# Designing a minibinder for a Bacteroidales thioesterase family protein

How does a small protein hold on to a surface that mixes greasy side chains, charged groups and exposed backbone? Each calls for a different partner, and every polar group that gets buried needs something to replace the water it loses. That is the problem posed by the helices and strands of our target, a thioesterase family protein from a Bacteroidales bacterium.

Here is the target: MKPSLTIDLHLEKKIKSEAKHSAMSYGSGLVDVFSTPAMVAHMEQTCNELLLEHMEETETSVGIEICVKHVKATPIGDYITCKAKITEIVKNKITFSVESYDSKGKIGEGIHKRAIINKELFLQGLKN

And here is our starting minibinder, 89 residues long: GERERLRERARELLAEAERRIAARAAGEEEDDAEELLEFYEDFQRLIVEVKWYIYYYENGGEEYAPTFKFSFINVTLDDMRAFLEEVLQ

Predicted complex (target, then binder):
């Protein structure tokens, strides 16, 4: 972990919602809206990207917890912005607040936790 | 539909897990660290989709989850195979 890794670091990441993000693509219904799994993936990617400049080359991060709510429907074709902020650092465990917005306001929010780990040691554990 | 898509994806990942388990048993080194990490991430994404799919049908087909929570734990290739086999039952 680099010394630049501190509480209140933040990143915004904007994407355009497309057919691949649709609830119809995830089998959630016949409504063409931005799905909960797509929102979760976008939140996780945003948190991972935030960490990239603050990790050593021998390190990676892995998701260990996500707890979010998804409170509004967003039509496919609208833009989604995820706002991620580091709220807690305990040893190698990083807690983020995450919020997602469409063009009309907030659509979801919650907490994501990631662990920064030695890349080779983690992959050894997977092989066991 | 979505059930069939998830099952097809699970079959792809199961075949990959079985190939890697067989290579480990034979003492062969087939992948670099980045390929194994990518496989692990693909597996995690499938878990999210499967858990959401189950939630959707248990809650009457609603698009929104008031709270959607799960945790990942240390997962081995054997654990991944077992989960994928369960999805395909």

All structures and binding effects are computed rather than measured, so they may be mistaken. A script makes each candidate by introducing replacements into the best design so far, which we call the parent.

## 1. Tyr56→Gly

We begin in the binder's second helix, where Tyr56 just grazes target Gly27. Glycine here is predicted to impair binding, so we keep the parent. No reliable bound structure emerges, but glycine makes a backbone flexible, and it may weaken this helix.

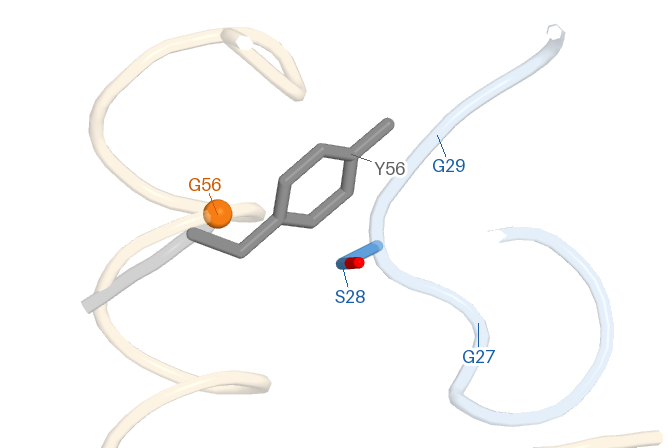
Tyr56→Gly near target Gly27, Ser28 and Gly29, with the old side chain gray, the new residue orange and target residues blue. These views use one predicted model apiece and draw its polar contacts as dashes; the text goes by what most predictions agree on, which may be fewer bonds.

## 2. Ala33→Glu

Earlier in the same helix, Ala33 rests against target Leu123. The candidate scores above the parent and takes its place. Glu33 still touches that leucine but sits near the like charge of target Glu120, while binder Tyr64 loses contact with target Lys72 and Ala73. These contacts don't explain the gain.

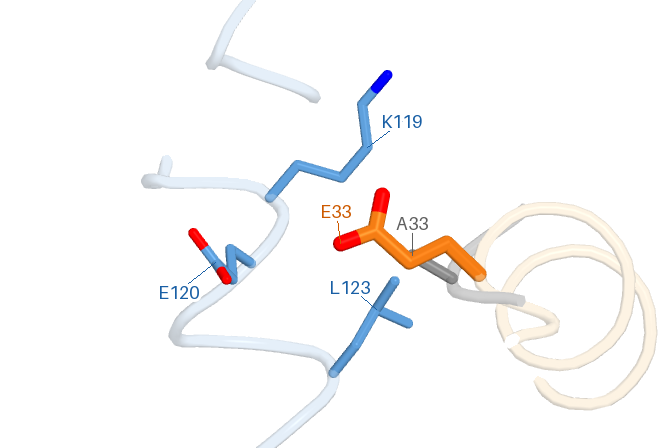
Ala33→Glu beside target Lys119, Glu120 and Leu123.

## 3. Arg24→Tyr/Tyr57→Met/Phe68→Gln

Arg24, in the first helix, hydrogen-bonds to the backbone of target Lys127. Tyr57, in the second, has no consistent target partner, and Phe68, on the binder's strand, lies against target Ile66.

The combination ranks worse, and we leave it behind. The binder shifts, with Tyr24 meeting target Leu123 and Lys127, and Gln68 making a backbone hydrogen bond with target Val68. The new contacts may not repay those lost, but we can't single out one replacement.

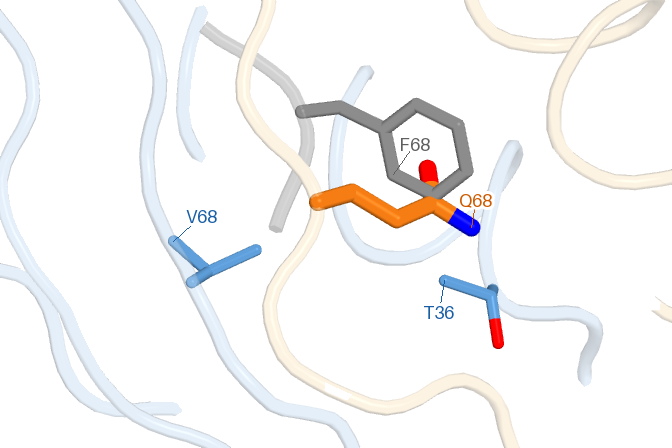
Phe68→Gln with target Thr36 and Val68, the old binder superimposed on the new pose.

## 4. Glu63→His/Tyr64→Arg/Phe70→Tyr

In the loop before the binder's strand, Glu63 shares a backbone hydrogen bond with target His70, and Tyr64 leans on target Lys69. On the strand, Phe70 brushes target Gly63 and Ile64.

The result is about level with the parent, which stays. Tyr70 hydrogen-bonds to target Glu44 and pairs with the backbone of target Ile64. However, His63 loses its backbone bond, and Arg64 brings positive charge near target Lys69. Perhaps the effects cancel.

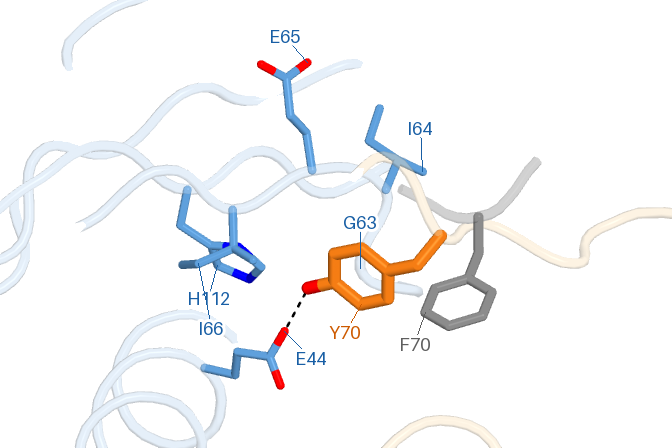
Phe70→Tyr among target Glu44, Gly63, Ile64 and Ile66.

## 5. Arg45→Tyr/Tyr64→Met/Phe70→His

Arg45, in the second helix, touches target Ala41 and forms a salt bridge with target Glu44. Binder Tyr64 again starts against target Lys69, and binder Phe70 lightly against target Gly63 and Ile64.

We get a predicted loss, with no dependable pose, and keep the parent. Tyrosine cannot supply arginine's positive charge, so the salt bridge is one suspect, though the other replacements could contribute.

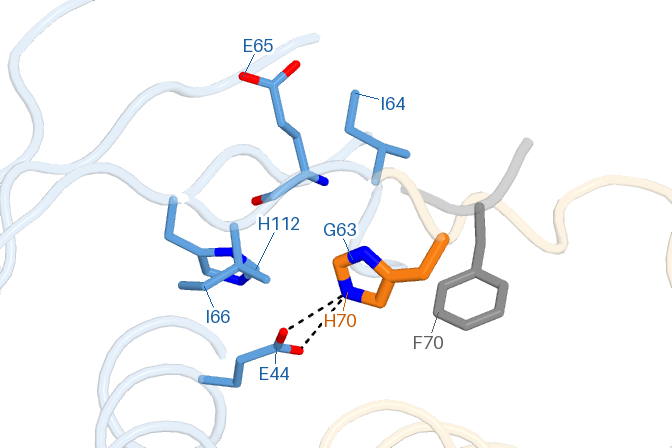
Phe70→His with target Glu44, Gly63, Ile64 and Ile66.

## 6. Arg24→Trp/Tyr64→Phe/Phe68→Trp

Here we replace the arginine bonded to target Lys127's backbone, the tyrosine on target Lys69 and the phenylalanine on target Ile66. This candidate scores far below the parent and is dropped. Its placement is uncertain, so we can only guess that the tryptophans are too bulky or that arginine's hydrogen bond is missed.

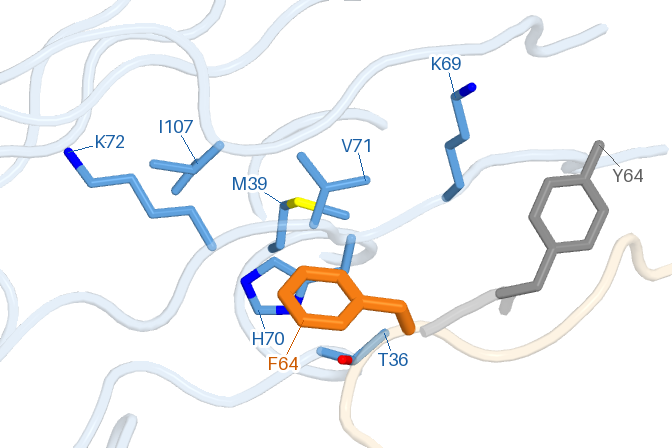
Tyr64→Phe near target Lys69, His70 and Val71, the candidate superimposed on the parent's pose.

## 7. Phe70→Ala

Now Phe70, with its light touch on target Gly63 and Ile64, changes alone. Predicted binding is essentially unchanged, and the parent stays. Backbone hydrogen bonds link Ala70 to target Ile66 and binder Phe72 to target Ile64. Strands pair through their main chains, which may be why this ring is dispensable.

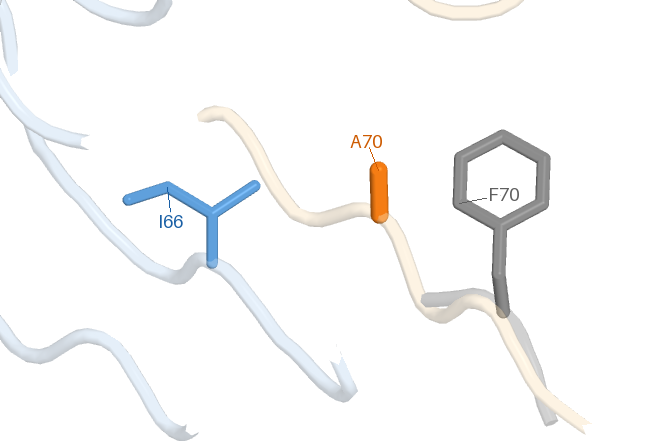
Phe70→Ala beside target Ile66, the old binder superimposed on the new pose.

## 8. Trp52→Tyr/Phe72→Tyr/Leu77→Phe

Trp52, in the second helix, covers target Thr36 and Pro37. Phe72, just past the strand, nestles among target Val62, Ala115, Ile117 and Phe122. Leu77, in the binder's third helix, makes a backbone hydrogen bond with target Leu126 and touches target Lys127.

Together, these replacements are predicted to boost binding, and all carry forward. Tyr52 additionally reaches target Met24, Tyr72 moves onto target Ile64, and Phe77 keeps the old contacts while adding packing against target Leu126. Binder Glu33 also ends up away from target Glu120. Better nonpolar fit is plausible, but the credit belongs to the set.

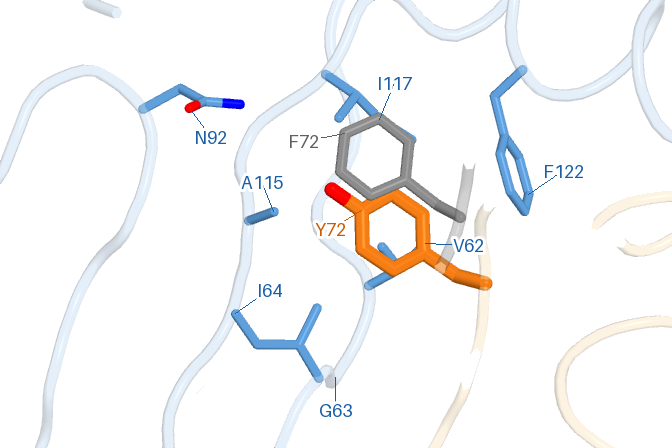
Phe72→Tyr among target Val62, Ile64, Ala115, Ile117 and Phe122.

## 9. Arg24→Glu/Glu30→Ser/Phe68→Tyr

In our new parent, Arg24 still bonds to the backbone of target Lys127, a residue that Glu30 skims from a binder loop. Phe68 now touches target Val40.

The candidate ranks worse and is set aside. Glu24 hydrogen-bonds to target Asn128's backbone, Ser30 finds no lasting partner, and Tyr68 adds target Thr36 and backbone pairing with target Val68. Binder Thr76 lets go of target Asn128. With contacts both gained and lost, the cause is unclear.

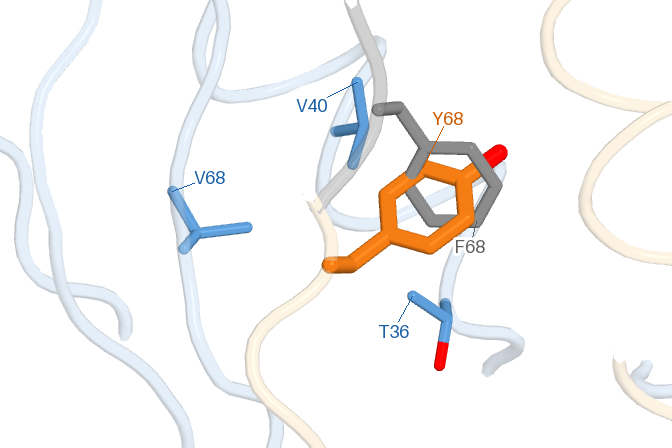
Phe68→Tyr with target Thr36, Val40 and Val68, the old binder superimposed on the new pose.

## 10. Thr76→Glu

Thr76, in the loop before the third helix, rests on target Asn128. Glutamate is predicted to diminish binding, so threonine stays. The contact survives and offers no explanation. Threonine often caps the start of a helix, and glutamate may do that job less well.

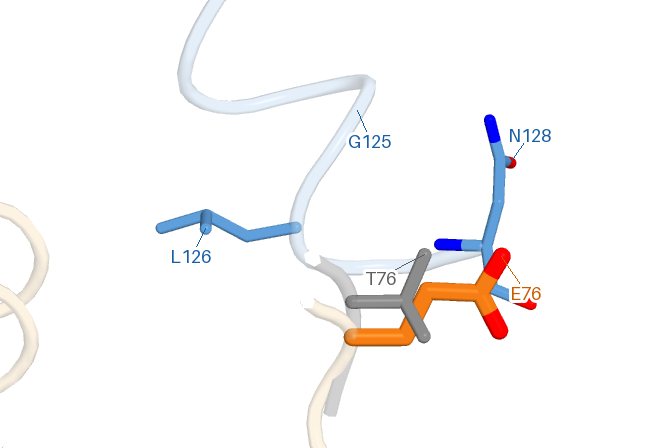
Thr76→Glu near target Gly125, Leu126 and Asn128.

## 11. Pro66→Ile

Back on the binder's strand, Pro66 scarcely reaches target Val68. This replacement brings a predicted gain and gives us a new parent. Binder Ile66 packs against target Thr36 and Val68 and forms a backbone hydrogen bond with the latter. Proline has no amide hydrogen to donate, whereas isoleucine has one and favors strands, so both pairing and packing probably benefit.

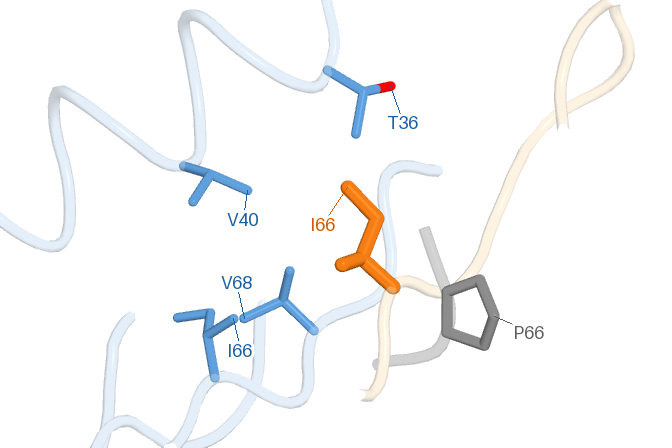
Pro66→Ile with target Thr36, Val40, Ile66 and Val68.

## 12. Arg3→Phe/Tyr57→Phe/Phe77→Lys

Arg3, in the first helix, has no regular target contact, and Tyr57 only grazes target Tyr26. Phe77 lies against target Leu126 and Lys127, with a backbone bond to the leucine.

The predicted loss is large, no convincing pose appears, and we keep the parent. Trading a ring for a charge beside a leucine seems a likely cause, although that change isn't isolated.

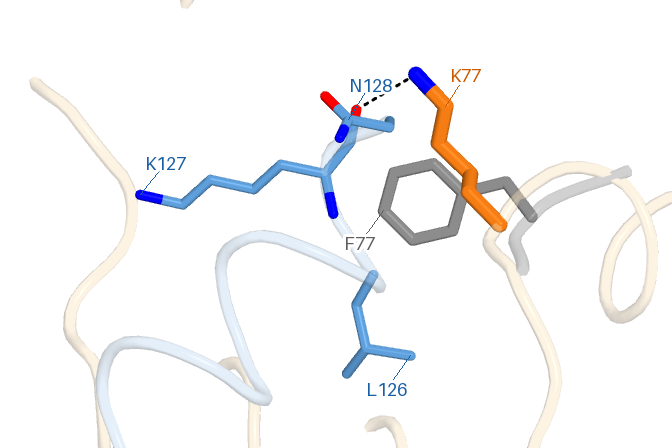
Phe77→Lys beside target Leu126, Lys127 and Asn128.

## 13. Gln44→Arg/Val48→Ile

Both positions lie in the second helix, where Gln44 has no stable target partner and Val48 touches target Val40. The pair is predicted to improve binding and carries forward.

Binder Arg44 forms a salt bridge with target Glu44 and meets target Gly63, though it also approaches the positive target Arg114. Ile48 stays on target Val40. The new charge pair may outweigh the repulsion, and isoleucine may fill the space better; we can't separate the two.

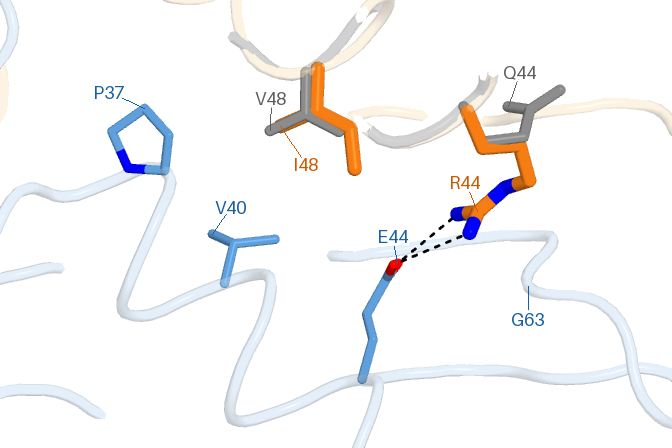
Gln44→Arg/Val48→Ile facing target Pro37, Val40, Glu44 and Gly63.

## 14. Thr76→Glu

This replacement returns in the current parent, where Thr76 still touches target Asn128. It ranks far worse, has no trustworthy pose and is discarded. Besides the possible loss of a helix cap, negative charge may be unwelcome near the carboxyl end of the modelled target chain.

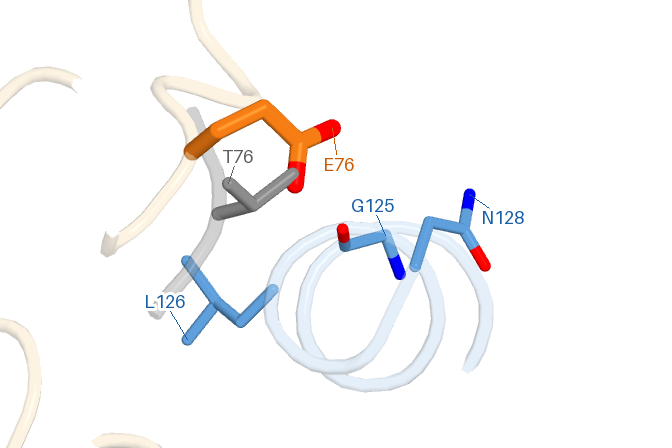
Thr76→Glu near target Gly125, Leu126 and Asn128, the candidate superimposed on the parent's pose.

## 15. Glu2→Asp/Leu36→Ala/Arg45→Lys

Glu2, in the first helix, touches target Met24. In the second, Leu36 sits against target Leu123 and Leu126, while Arg45 contacts target Ala41 and bridges to target Glu44.

This set scores below the parent, which we retain. Asp2 merely brushes target Ser25 and Tyr26, Ala36 hardly reaches target Leu123, and Lys45 holds no steady contact despite keeping the charge. Every side chain is shorter, so lost reach is a reasonable reading.

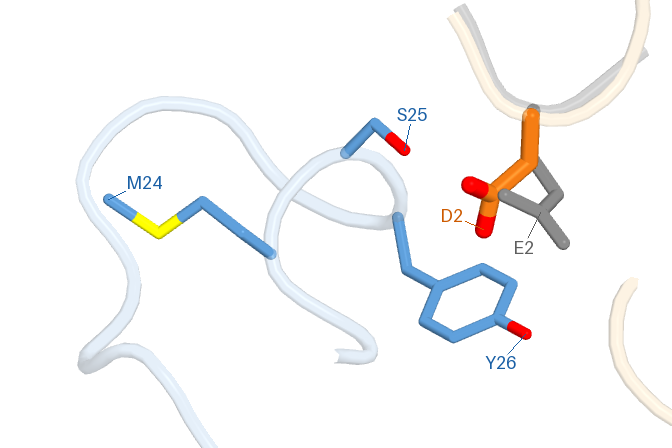
Glu2→Asp beside target Met24, Ser25 and Tyr26.

## 16. Glu33→Asn

We revisit Glu33, which lies on target Leu123. The ranking hardly moves, and glutamate stays. Asn33 keeps the contact, although binder Leu37 loses target Lys119 and Phe122. Negative charge therefore seems unnecessary at this position.

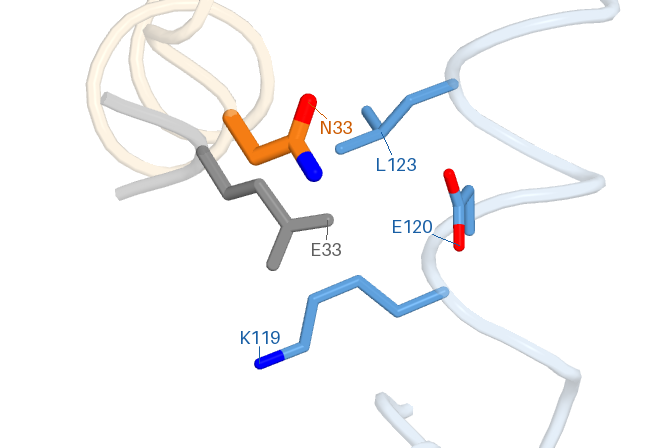
Glu33→Asn with target Lys119, Glu120 and Leu123.

## 17. Lys51→Glu/Thr76→Glu

Lys51, in the second helix, makes no persistent target contact, and Thr76 sits against target Asn128. The pair is predicted to impair binding sharply, so neither is kept.

Glu51 likewise has no steady partner, and Glu76 retains its contact. Elsewhere, binder Leu37 loses packing with target Lys119 and Phe122, as does binder Phe70 with target Ile64. Since Thr76→Glu alone does badly in this parent, it could account for the loss.

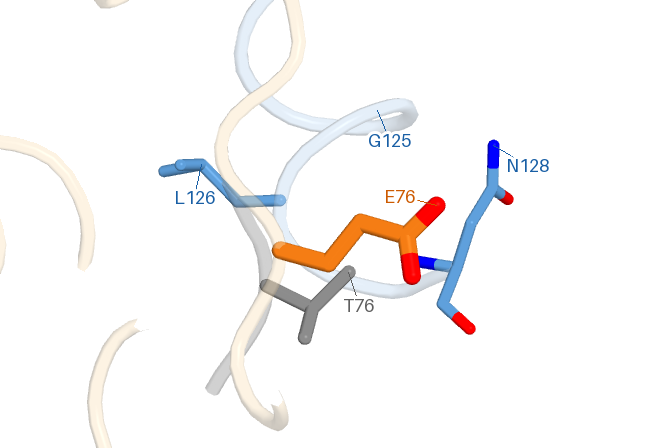
Thr76→Glu alongside target Gly125, Leu126 and Asn128.

## 18. Leu37→Lys/Phe70→Tyr/Asp78→Glu

Leu37, in the second helix, fits among target Lys119, Phe122 and Leu123. Phe70 packs and pairs backbones with target Ile64, and Asp78, in the third helix, skims target Asn128.

This candidate ranks far worse and is dropped. Lys37 hydrogen-bonds instead to target Thr60 and the backbone of target Ser61, Tyr70 pairs with target Ile66, and Glu78 remains marginal. Binder Tyr52 also loses a hydrogen bond to target Thr36. Putting charge into a largely nonpolar contact may be the main cost, though it isn't tested alone.

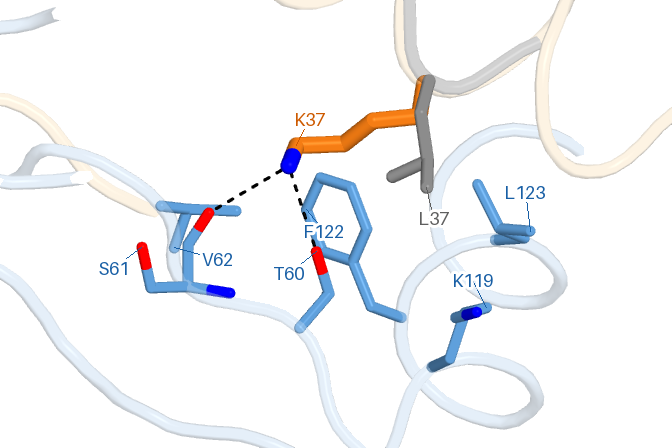
Leu37→Lys among target Thr60, Ser61, Lys119, Phe122 and Leu123.

## What this target wants

The best design is candidate 13, which ranks far better than the start and has a confidently predicted interface. It carries Ala33→Glu/Gln44→Arg/Val48→Ile/Trp52→Tyr/Pro66→Ile/Phe72→Tyr/Leu77→Phe.

Its sequence is: GERERLRERARELLAEAERRIAARAAGEEEDDEEELLEFYEDFRRLIIEVKYYIYYYENGGEEYAITFKFSYINVTFDDMRAFLEEVLQ

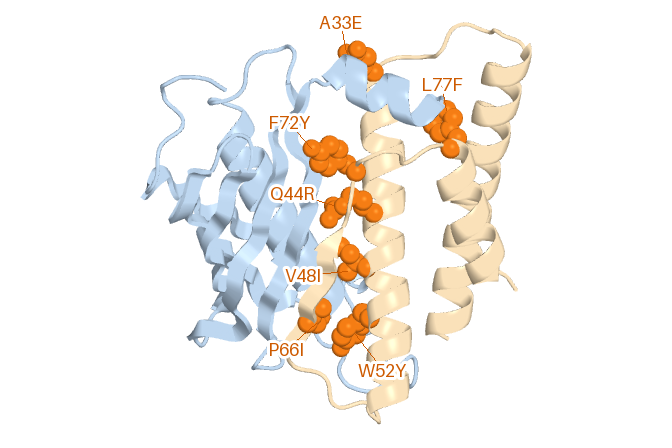
The final complex, with the target pale blue, the binder pale orange and side chains that differ from the start as orange spheres.

First, the predictions favor a binder strand that pairs with the target's backbone. Binder Ile66, Phe68 and Phe70 bond to target Val68, Ile66 and Ile64, respectively. Binder position 66 prefers isoleucine to proline, while position 70 tolerates alanine in an earlier parent.

Second, they favor nonpolar and aromatic side chains around the target's last helix. Binder Leu36, Leu37, Tyr40, Tyr72 and Phe77 together cover target Phe122, Leu123 and Leu126, while binder Arg24 hydrogen-bonds to the backbone at that helix's end. Binder position 33 accepts glutamate or asparagine.

Third, they favor binder Arg44 and Arg45 reaching target Glu44, with binder Ile48 on target Val40 and binder Tyr52 on target Thr36 and Pro37.

As for what to avoid, single replacements argue against glutamate at binder position 76 and glycine at 56. More tentatively, because these come only in combinations, the predictions disfavor lysine at binder positions 37 and 77, a smaller residue at 36, and giving up Arg24, Arg45 or Phe68.